# Editing a nanobody against a SiaC family protein

The target, a SiaC family regulatory phosphoprotein domain-containing protein from Pseudomonadota: MDNLYIAATTTSPEIDFQFDQNVLTFRGESYPENAAAFYAPVIEQLRAYLASCRDVVITVEVTLTYFNSSSTKMLFSVFDALDQAASAGNQVLVRWFRDAEDETILEFGEELQADFTAIQFTDCPVAT

The starting binder, a 126-residue nanobody (VHH): QVQLVESGGGLVQAGGSLRLSCAASGNIDNLQFMGWYRQTPGSQRELVATIDSAGRDGAGNTNYVDSVKGRFTISGDNAKNTVYLQMSSLKPEDTAVYYCNLLAYDTRELRPVKYWGQGTQVTVSS

The predicted pose of the binder on its target:
Amino acid sequence: MDNLYIAATTTSPEIDFQFDQNVLTFRGESYPENAAAFYAPVIEQLRAYLASCRDVVITVEVTLTYFNSSSTKMLFSVFDALDQAASAGNQVLVRWFRDAEDETILEFGEELQADFTAIQFTDCPVAT
Amino acid sequence: QVQLVESGGGLVQAGGSLRLSCAASGNIDNLQFMGWYRQTPGSQRELVATIDSAGRDGAGNTNYVDSVKGRFTISGDNAKNTVYLQMSSLKPEDTAVYYCNLLAYDTRELRPVKYWGQGTQVTVSS
């Protein structure tokens, strides 16, 4: 299946899914006017890719500097799909990049880690 | 600029061993992960092993693709900005170009930055 790239806008993140390398990247800020419309095709392609994965190592690099409540709901669906793939025998390595002083992003990462226990979650705080 | 210098590849018979090294020259702010990937002609590049910054002295997190578990060991030397891949019980299926990779974080652009080596050929003959 073809790789997925969506350029960032002022309200939506860059999506860079290099399926041919098993590397998935989210970058930027997420507060699109219609979160479901933005994320639905992303989640659809992600699920199709994950259904084809057998015994692979998938790296997920997340650098989201802000996201609103409707985006958090969609991100839970993203991570649920990743967690199911990890439970099915893949290794899913999530690298969660954030400003070391950003407690809101830290706390959301802790919620994801608590809910999705099959993925391997690494919090990556960076001093700015 | 950071430069990556890889060494240790070559031709080896099945069952043999090689040690790959990758040294970063220059300063790397906010280095987060180091790793090795491999690629054969006509195939996708795959992650072989990765180590986080805490694990480079053997105490942190490492991950391996299943096909190399028990045979390959990734390690690092923080004082030398160097990552190693000790390869044992080599099989013809391990034949590939091996690339080292460093992942750092750029605080000015608020994004991860990846550095890649040029690759070193490993050939395992039967």

The site lay mainly on the target's strands. The binder's CDR1 and CDR3 loops gathered Q32, L103, Y105 and P112 around target F97, while binder F33 rested on target R95, T122 and C124. Binder K114 paired with target E61, and the nanobody's framework reached target D20, V57, Q91, L93 and Q120. Numbering is sequential along each chain and follows no antibody scheme.

All structures and binding outcomes described here were computed, not measured. Each mutant was built from, and compared with, the best design so far, called the template.

## 1. K to Y at position 114

K to Y at position 114 likely made a poorer binder than the template. The CDR3 lysine had formed a salt bridge with target E61, whereas tyrosine lay against that glutamate and hydrogen-bonded to it. Its large, neutral ring may have been an awkward substitute for a flexible, charged chain. The edit was dropped.

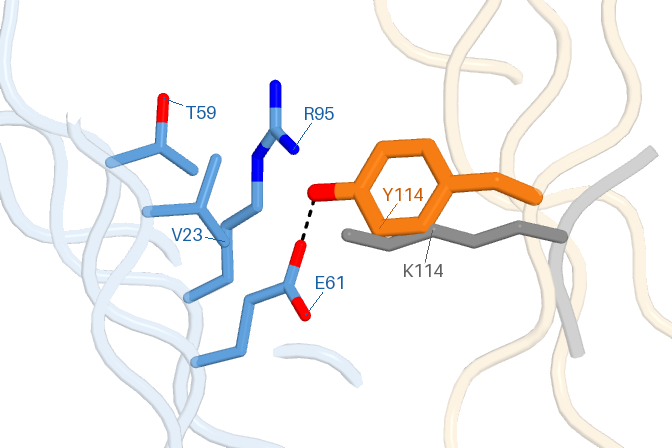
K to Y at position 114, with the old side chain in gray, the new one in orange, and target V23, T59, E61 and R95 in blue. Dashes in these pictures mark polar contacts in a single prediction; a bond that most other predictions lack is treated as absent in the text.

## 2. Q to L at position 32

The predicted effect of Q to L at position 32, judged against the template, was a large reduction in binding. This CDR1 glutamine had leaned on target F97, but the mutant could not be placed reliably on the target. Leucine usually suits an aromatic neighbor, so glutamine's polar tip or unbranched reach may have mattered. Q32 stayed.

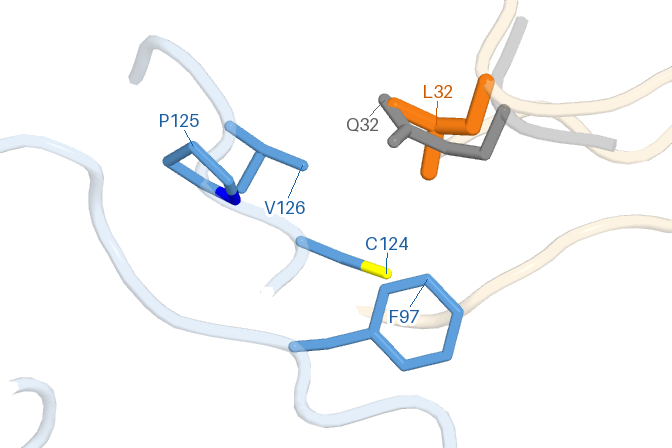
Q to L at position 32, with target F97, C124, P125 and V126.

## 3. P to H at position 112

Following P to H at position 112, the complex was predicted to be far less stable. Proline had sat against target T63 and F97, and no dependable binding arrangement emerged with histidine. Proline restricts the backbone, so replacing it may have loosened CDR3 as well as crowding the contact. The template was unchanged.

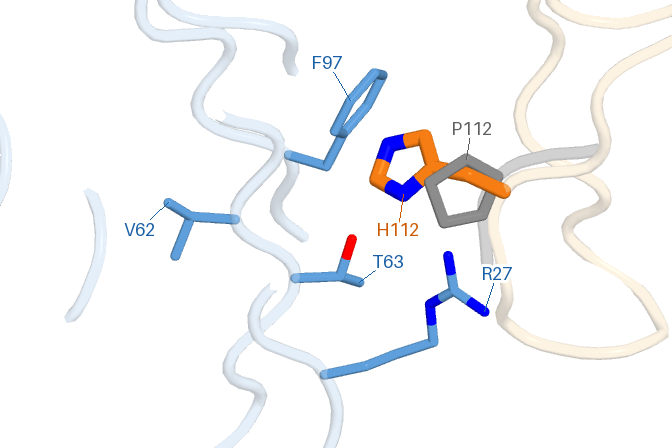
P to H at position 112, with the mutant overlaid on the template's pose beside target R27, V62, T63 and F97.

## 4. Y to F at position 105

Y to F at position 105 was a probable improvement on this target. Both rings touched target T63, F97 and V126, which suggests that this largely nonpolar patch had little use for tyrosine's hydroxyl. Burying a hydroxyl is costly unless it finds a partner.

Elsewhere, binder D66 lost its unfavorable closeness to target D55 and settled against target Q91 with a backbone hydrogen bond, while binder T50 lost its hydrogen bond to target R95. These shifts may also have counted. The mutant became the template.

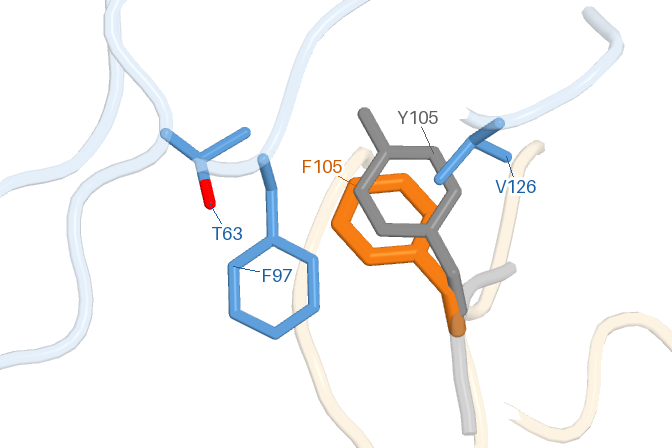
Y to F at position 105, with target T63, F97 and V126.

## 5. F to L at position 33

With F to L at position 33, the nanobody was predicted to be a poorer binder than the template. Phenylalanine had spanned target R95, T122 and C124, but leucine reached only R95, apparently lacking the ring's breadth.

Binder N30 gained a hydrogen bond to the backbone of target A127, and binder Q32 found target C124 and P125. However, the framework lost close contact with target V57, L93 and Q91. F33 was kept.

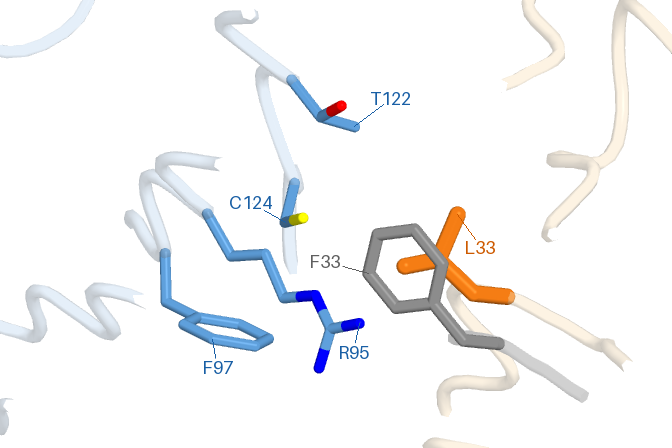
F to L at position 33, with target R95, F97, T122 and C124.

## 6. T to K at position 50

The computed effect of T to K at position 50 was a large reduction in binding. This CDR2 threonine had only grazed target R95, and the mutant had no trustworthy placement. A long, positive side chain beside an arginine plausibly brought both crowding and repulsion. The edit was discarded.

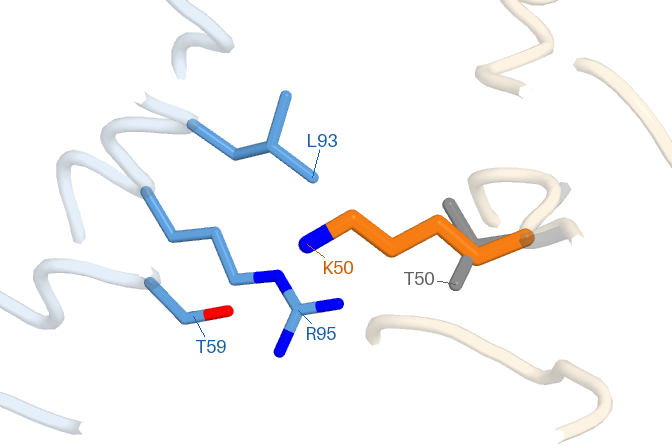
T to K at position 50, with the mutant overlaid on the template's pose beside target T59, L93 and R95.

## 7. P to F at position 112

After P to F at position 112, the modelled complex was much less stable. Proline had rested on target F97, whereas the mutant's position was left uncertain. A nonpolar ring had now fared as poorly as histidine's polar one, suggesting that proline's compactness or rigidity was what counted. P112 remained.

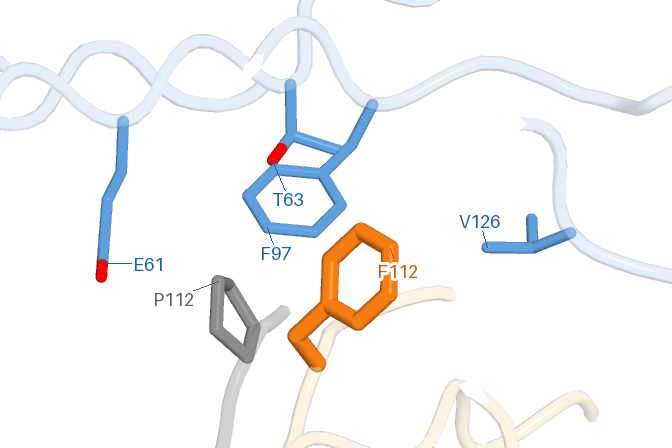
P to F at position 112, with target E61, T63, F97 and V126.

## 8. F to L at position 105

F to L at position 105 was a probable impairment, and a large one. Leucine still met target F97 and V126 but no longer T63, and binder P112 came away from target F97. New contacts from binder F33 to target F97 and binder L47 to target L93 did not compensate. The position seemed to need a broad ring as well as nonpolar character, and F105 stayed.

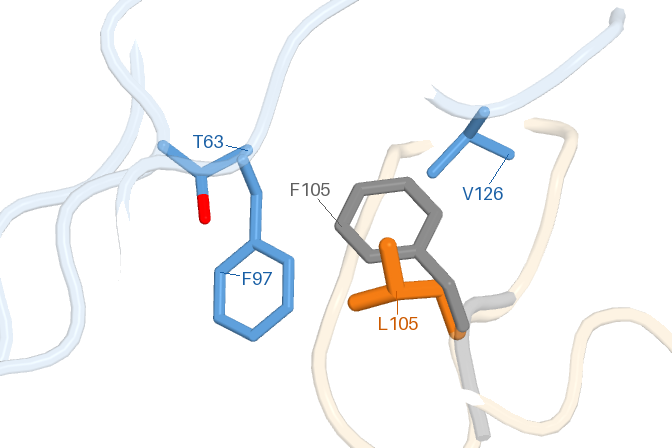
F to L at position 105, with target T63, F97 and V126.

## 9. F to H at position 33, D to S at position 52, R to M at position 111

Together, F to H at position 33, D to S at position 52 and R to M at position 111 likely made a far poorer binder. In the template, F33 had covered target R95, T122 and C124, and D52 had brushed target T122. Binder R111 had formed a salt bridge with target E14, despite lying against the like-charged target R27. No credible complex emerged, and the loss could not be assigned to any one edit. None was kept.

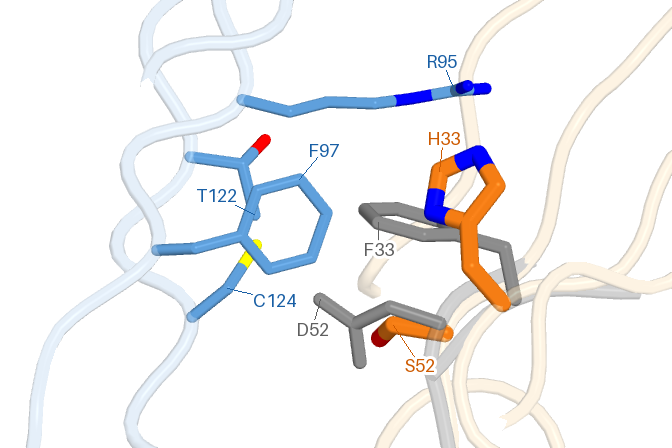
F to H at position 33 and D to S at position 52, overlaid on the template's pose beside target R95, F97, T122 and C124.

## 10. N to D at position 30, Q to N at position 32, T to L at position 107

The joint effect of N to D at position 30, Q to N at position 32 and T to L at position 107 was a steep reduction in predicted binding. Binder N30 had skimmed target V126 and A127, binder Q32 had met target F97, and binder T107 had met target T128. The mutant could not be positioned with confidence. Shortening Q32 may have hurt, but the edits were not separated, and all were dropped.

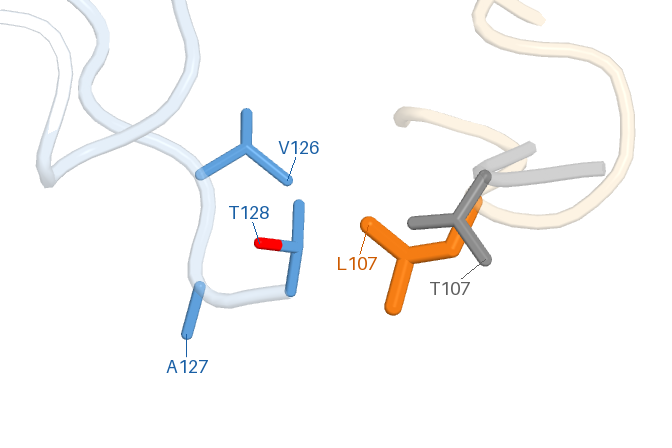
T to L at position 107, with target V126, A127 and T128.

## 11. L to D at position 103, F to P at position 105, K to D at position 114

Following L to D at position 103, F to P at position 105 and K to D at position 114, the complex was expected to be far less stable. Binder L103 and F105 had both touched target F97, and binder K114 had paired with target E61. The mutant gave no reliable structure of the complex. Losing the ring and bringing negative charges toward a glutamate were both plausible causes. The template stood.

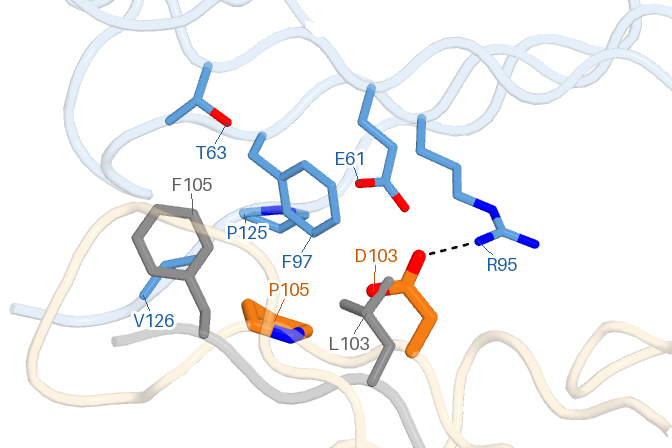
F to P at position 105 and L to D at position 103, with target E61, T63, R95, F97, P125 and V126.

## 12. F to Y at position 33

F to Y at position 33 was probably a severe impairment on this target. Phenylalanine had fitted against target R95, T122 and C124, yet one added hydroxyl left the binding arrangement unresolved. There may have been neither room nor a partner for a polar group at the ring's tip. F33 was retained.

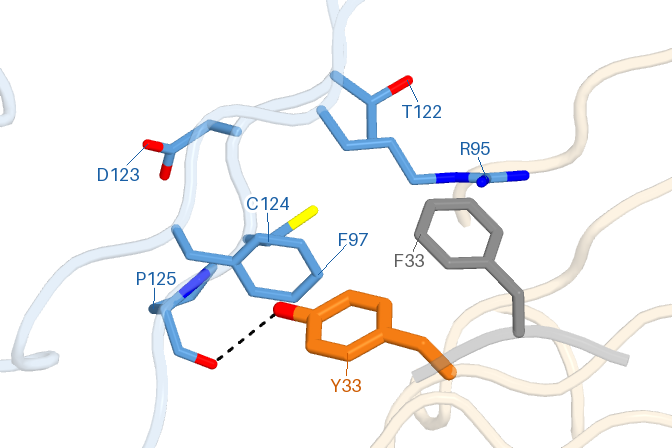
F to Y at position 33, with target R95, F97, T122, D123, C124 and P125.

## 13. L to T at position 103

L to T at position 103 likely made a better binder than the template. Leucine had pressed on target F97, while threonine only brushed target E61 and R95. Binder F33 now reached target F97, and binder Q44 gained a hydrogen bond to target N22, although binder K114 came near the like-charged target R95.

The smaller residue may have let its neighbors settle closer, so giving up a contact need not be a net loss. This mutant became the template.

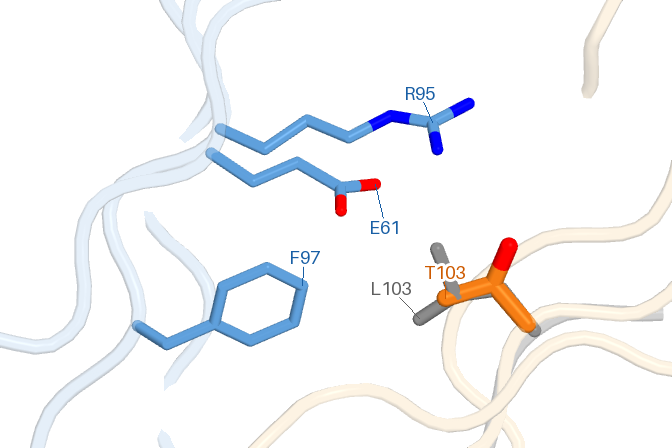
L to T at position 103, with target E61, R95 and F97.

## 14. R to M at position 56, T to V at position 107, K to H at position 114

The predicted effect of R to M at position 56, T to V at position 107 and K to H at position 114 was an improvement in binding. Neither residue at position 56 held a lasting contact, and both at position 107 merely skimmed target V126, A127 and T128.

Histidine exchanged the salt bridge to target E61 for a hydrogen bond and removed the like-charge pairing with target R95. Mostly neutral and smaller than tyrosine, it may have suited this spot between opposite charges, though no mutant isolated its effect. All three edits entered the template.

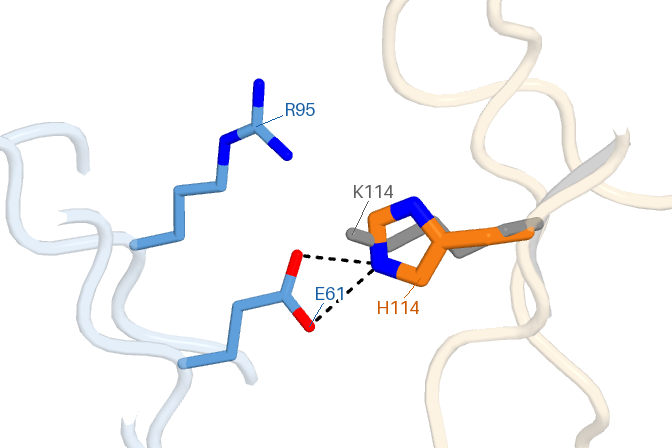
K to H at position 114, with target E61 and R95.

## 15. V to S at position 107

Following V to S at position 107, the modelled complex was about equally stable. Valine had lightly touched target V126, A127 and T128, and serine grazed only A127. Such glancing contacts at the end of the target's chain apparently contributed little. V107 stayed.

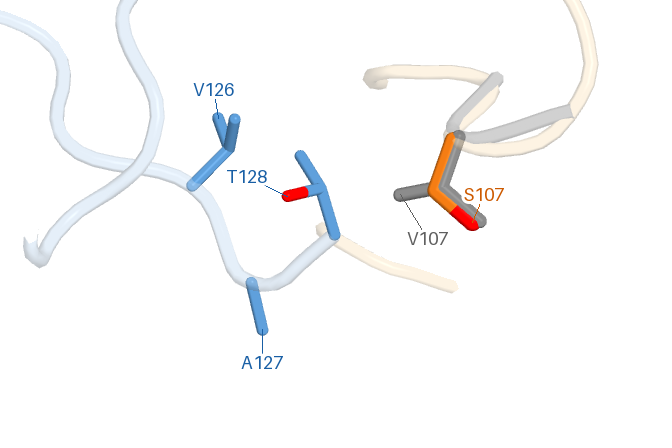
V to S at position 107, with target V126, A127 and T128.

## 16. L to W at position 110

L to W at position 110 was a probable wash. Leucine had made faint contact with target R27, T63 and T65. Tryptophan spread across target T63, T65, R98, D99, V126 and T128, and its backbone hydrogen-bonded to T63. The contacts did not explain why this wider footprint brought no gain. The edit was not carried forward.

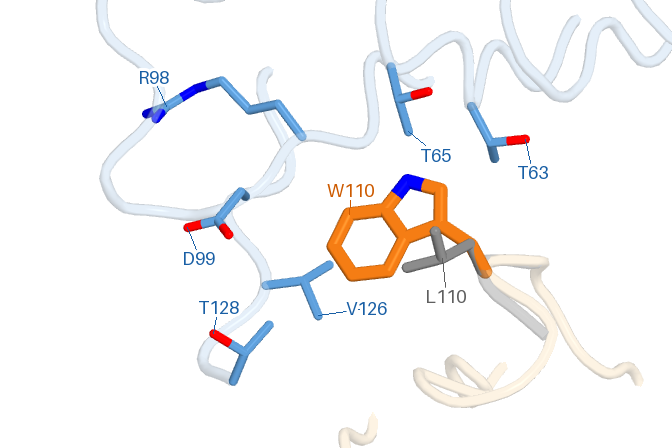
L to W at position 110, with target T63, T65, R98, D99, V126 and T128.

## 17. V to I at position 107

V to I at position 107 gave a binder likely on par with the template. Isoleucine skimmed target V126, A127 and T128 just as valine had. Together with the serine result, this suggested a tolerant position at the interface's edge. The template kept valine.

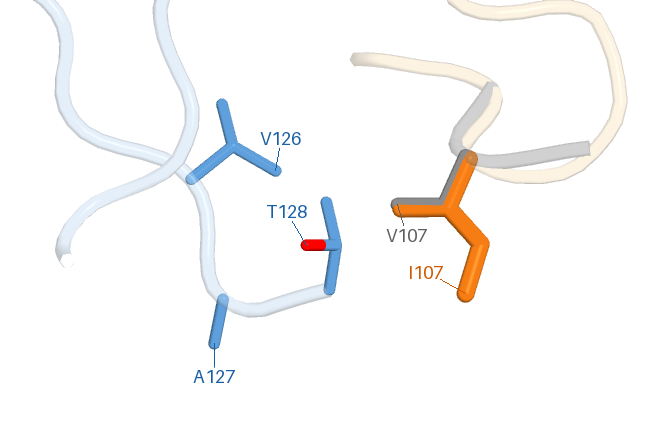
V to I at position 107, with target V126, A127 and T128.

## 18. T to A at position 103

The computed effect of T to A at position 103 on binding was neutral. Threonine had brushed target E61 and R95, and alanine brushed only R95. The earlier gain here therefore probably came from removing leucine's bulk, with little owed to threonine's hydroxyl. T103 was kept.

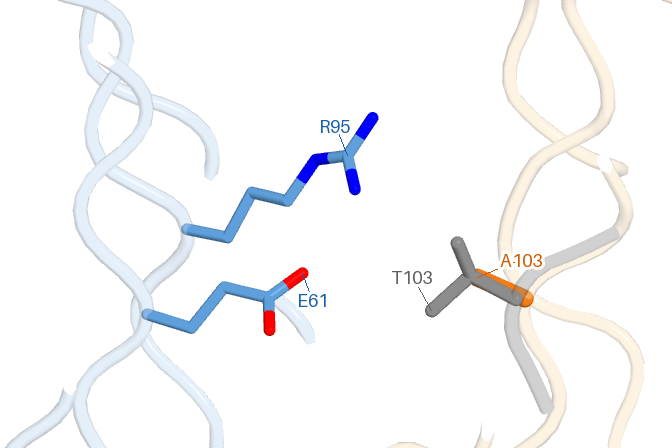
T to A at position 103, with target E61 and R95.

## The final design and what the target favored

The best design was mutant 14, predicted to bind far better than the starting nanobody, with a confidently modelled interface. It carried R to M at position 56, L to T at position 103, Y to F at position 105, T to V at position 107 and K to H at position 114.

Its sequence: QVQLVESGGGLVQAGGSLRLSCAASGNIDNLQFMGWYRQTPGSQRELVATIDSAGMDGAGNTNYVDSVKGRFTISGDNAKNTVYLQMSSLKPEDTAVYYCNLTAFDVRELRPVHYWGQGTQVTVSS

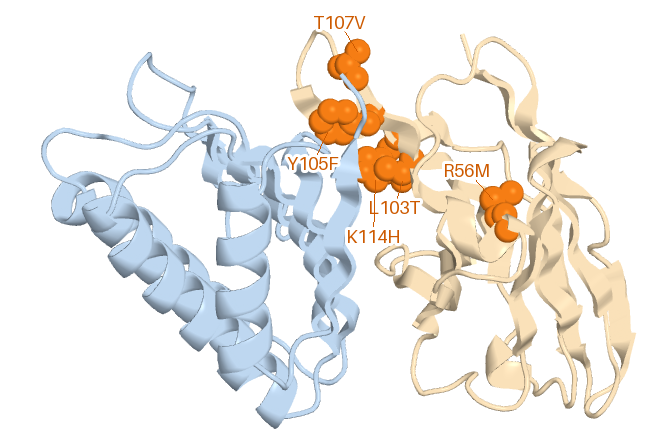
The whole final complex, with the target in pale blue, the binder in pale orange and the side chains that differ from the start as orange spheres.

The predictions favored a close fit around target F97, carried by binder Q32, F33, F105 and P112. Phenylalanine did better than either leucine or tyrosine at positions 33 and 105, pointing to plain aromatic rings. Glutamine at position 32 and proline at position 112 outperformed every replacement tried, while position 103 did best with a small side chain such as threonine or alanine.

Around that core, binder H114 offered target E61 a compact hydrogen-bonding partner, although it was tested only alongside other edits. The unedited framework residues Q44, L47 and N63 to D66 completed the interface at target D20, N22, V57, Q91, L93 and Q120. Binder positions 107 and 110 accepted the single edits tried without benefit.

The predictions argued against adding a hydroxyl to either phenylalanine or removing its ring, and against an aromatic residue at position 112. They also disfavored tyrosine at position 114 and a long, positive side chain at position 50, beside target R95.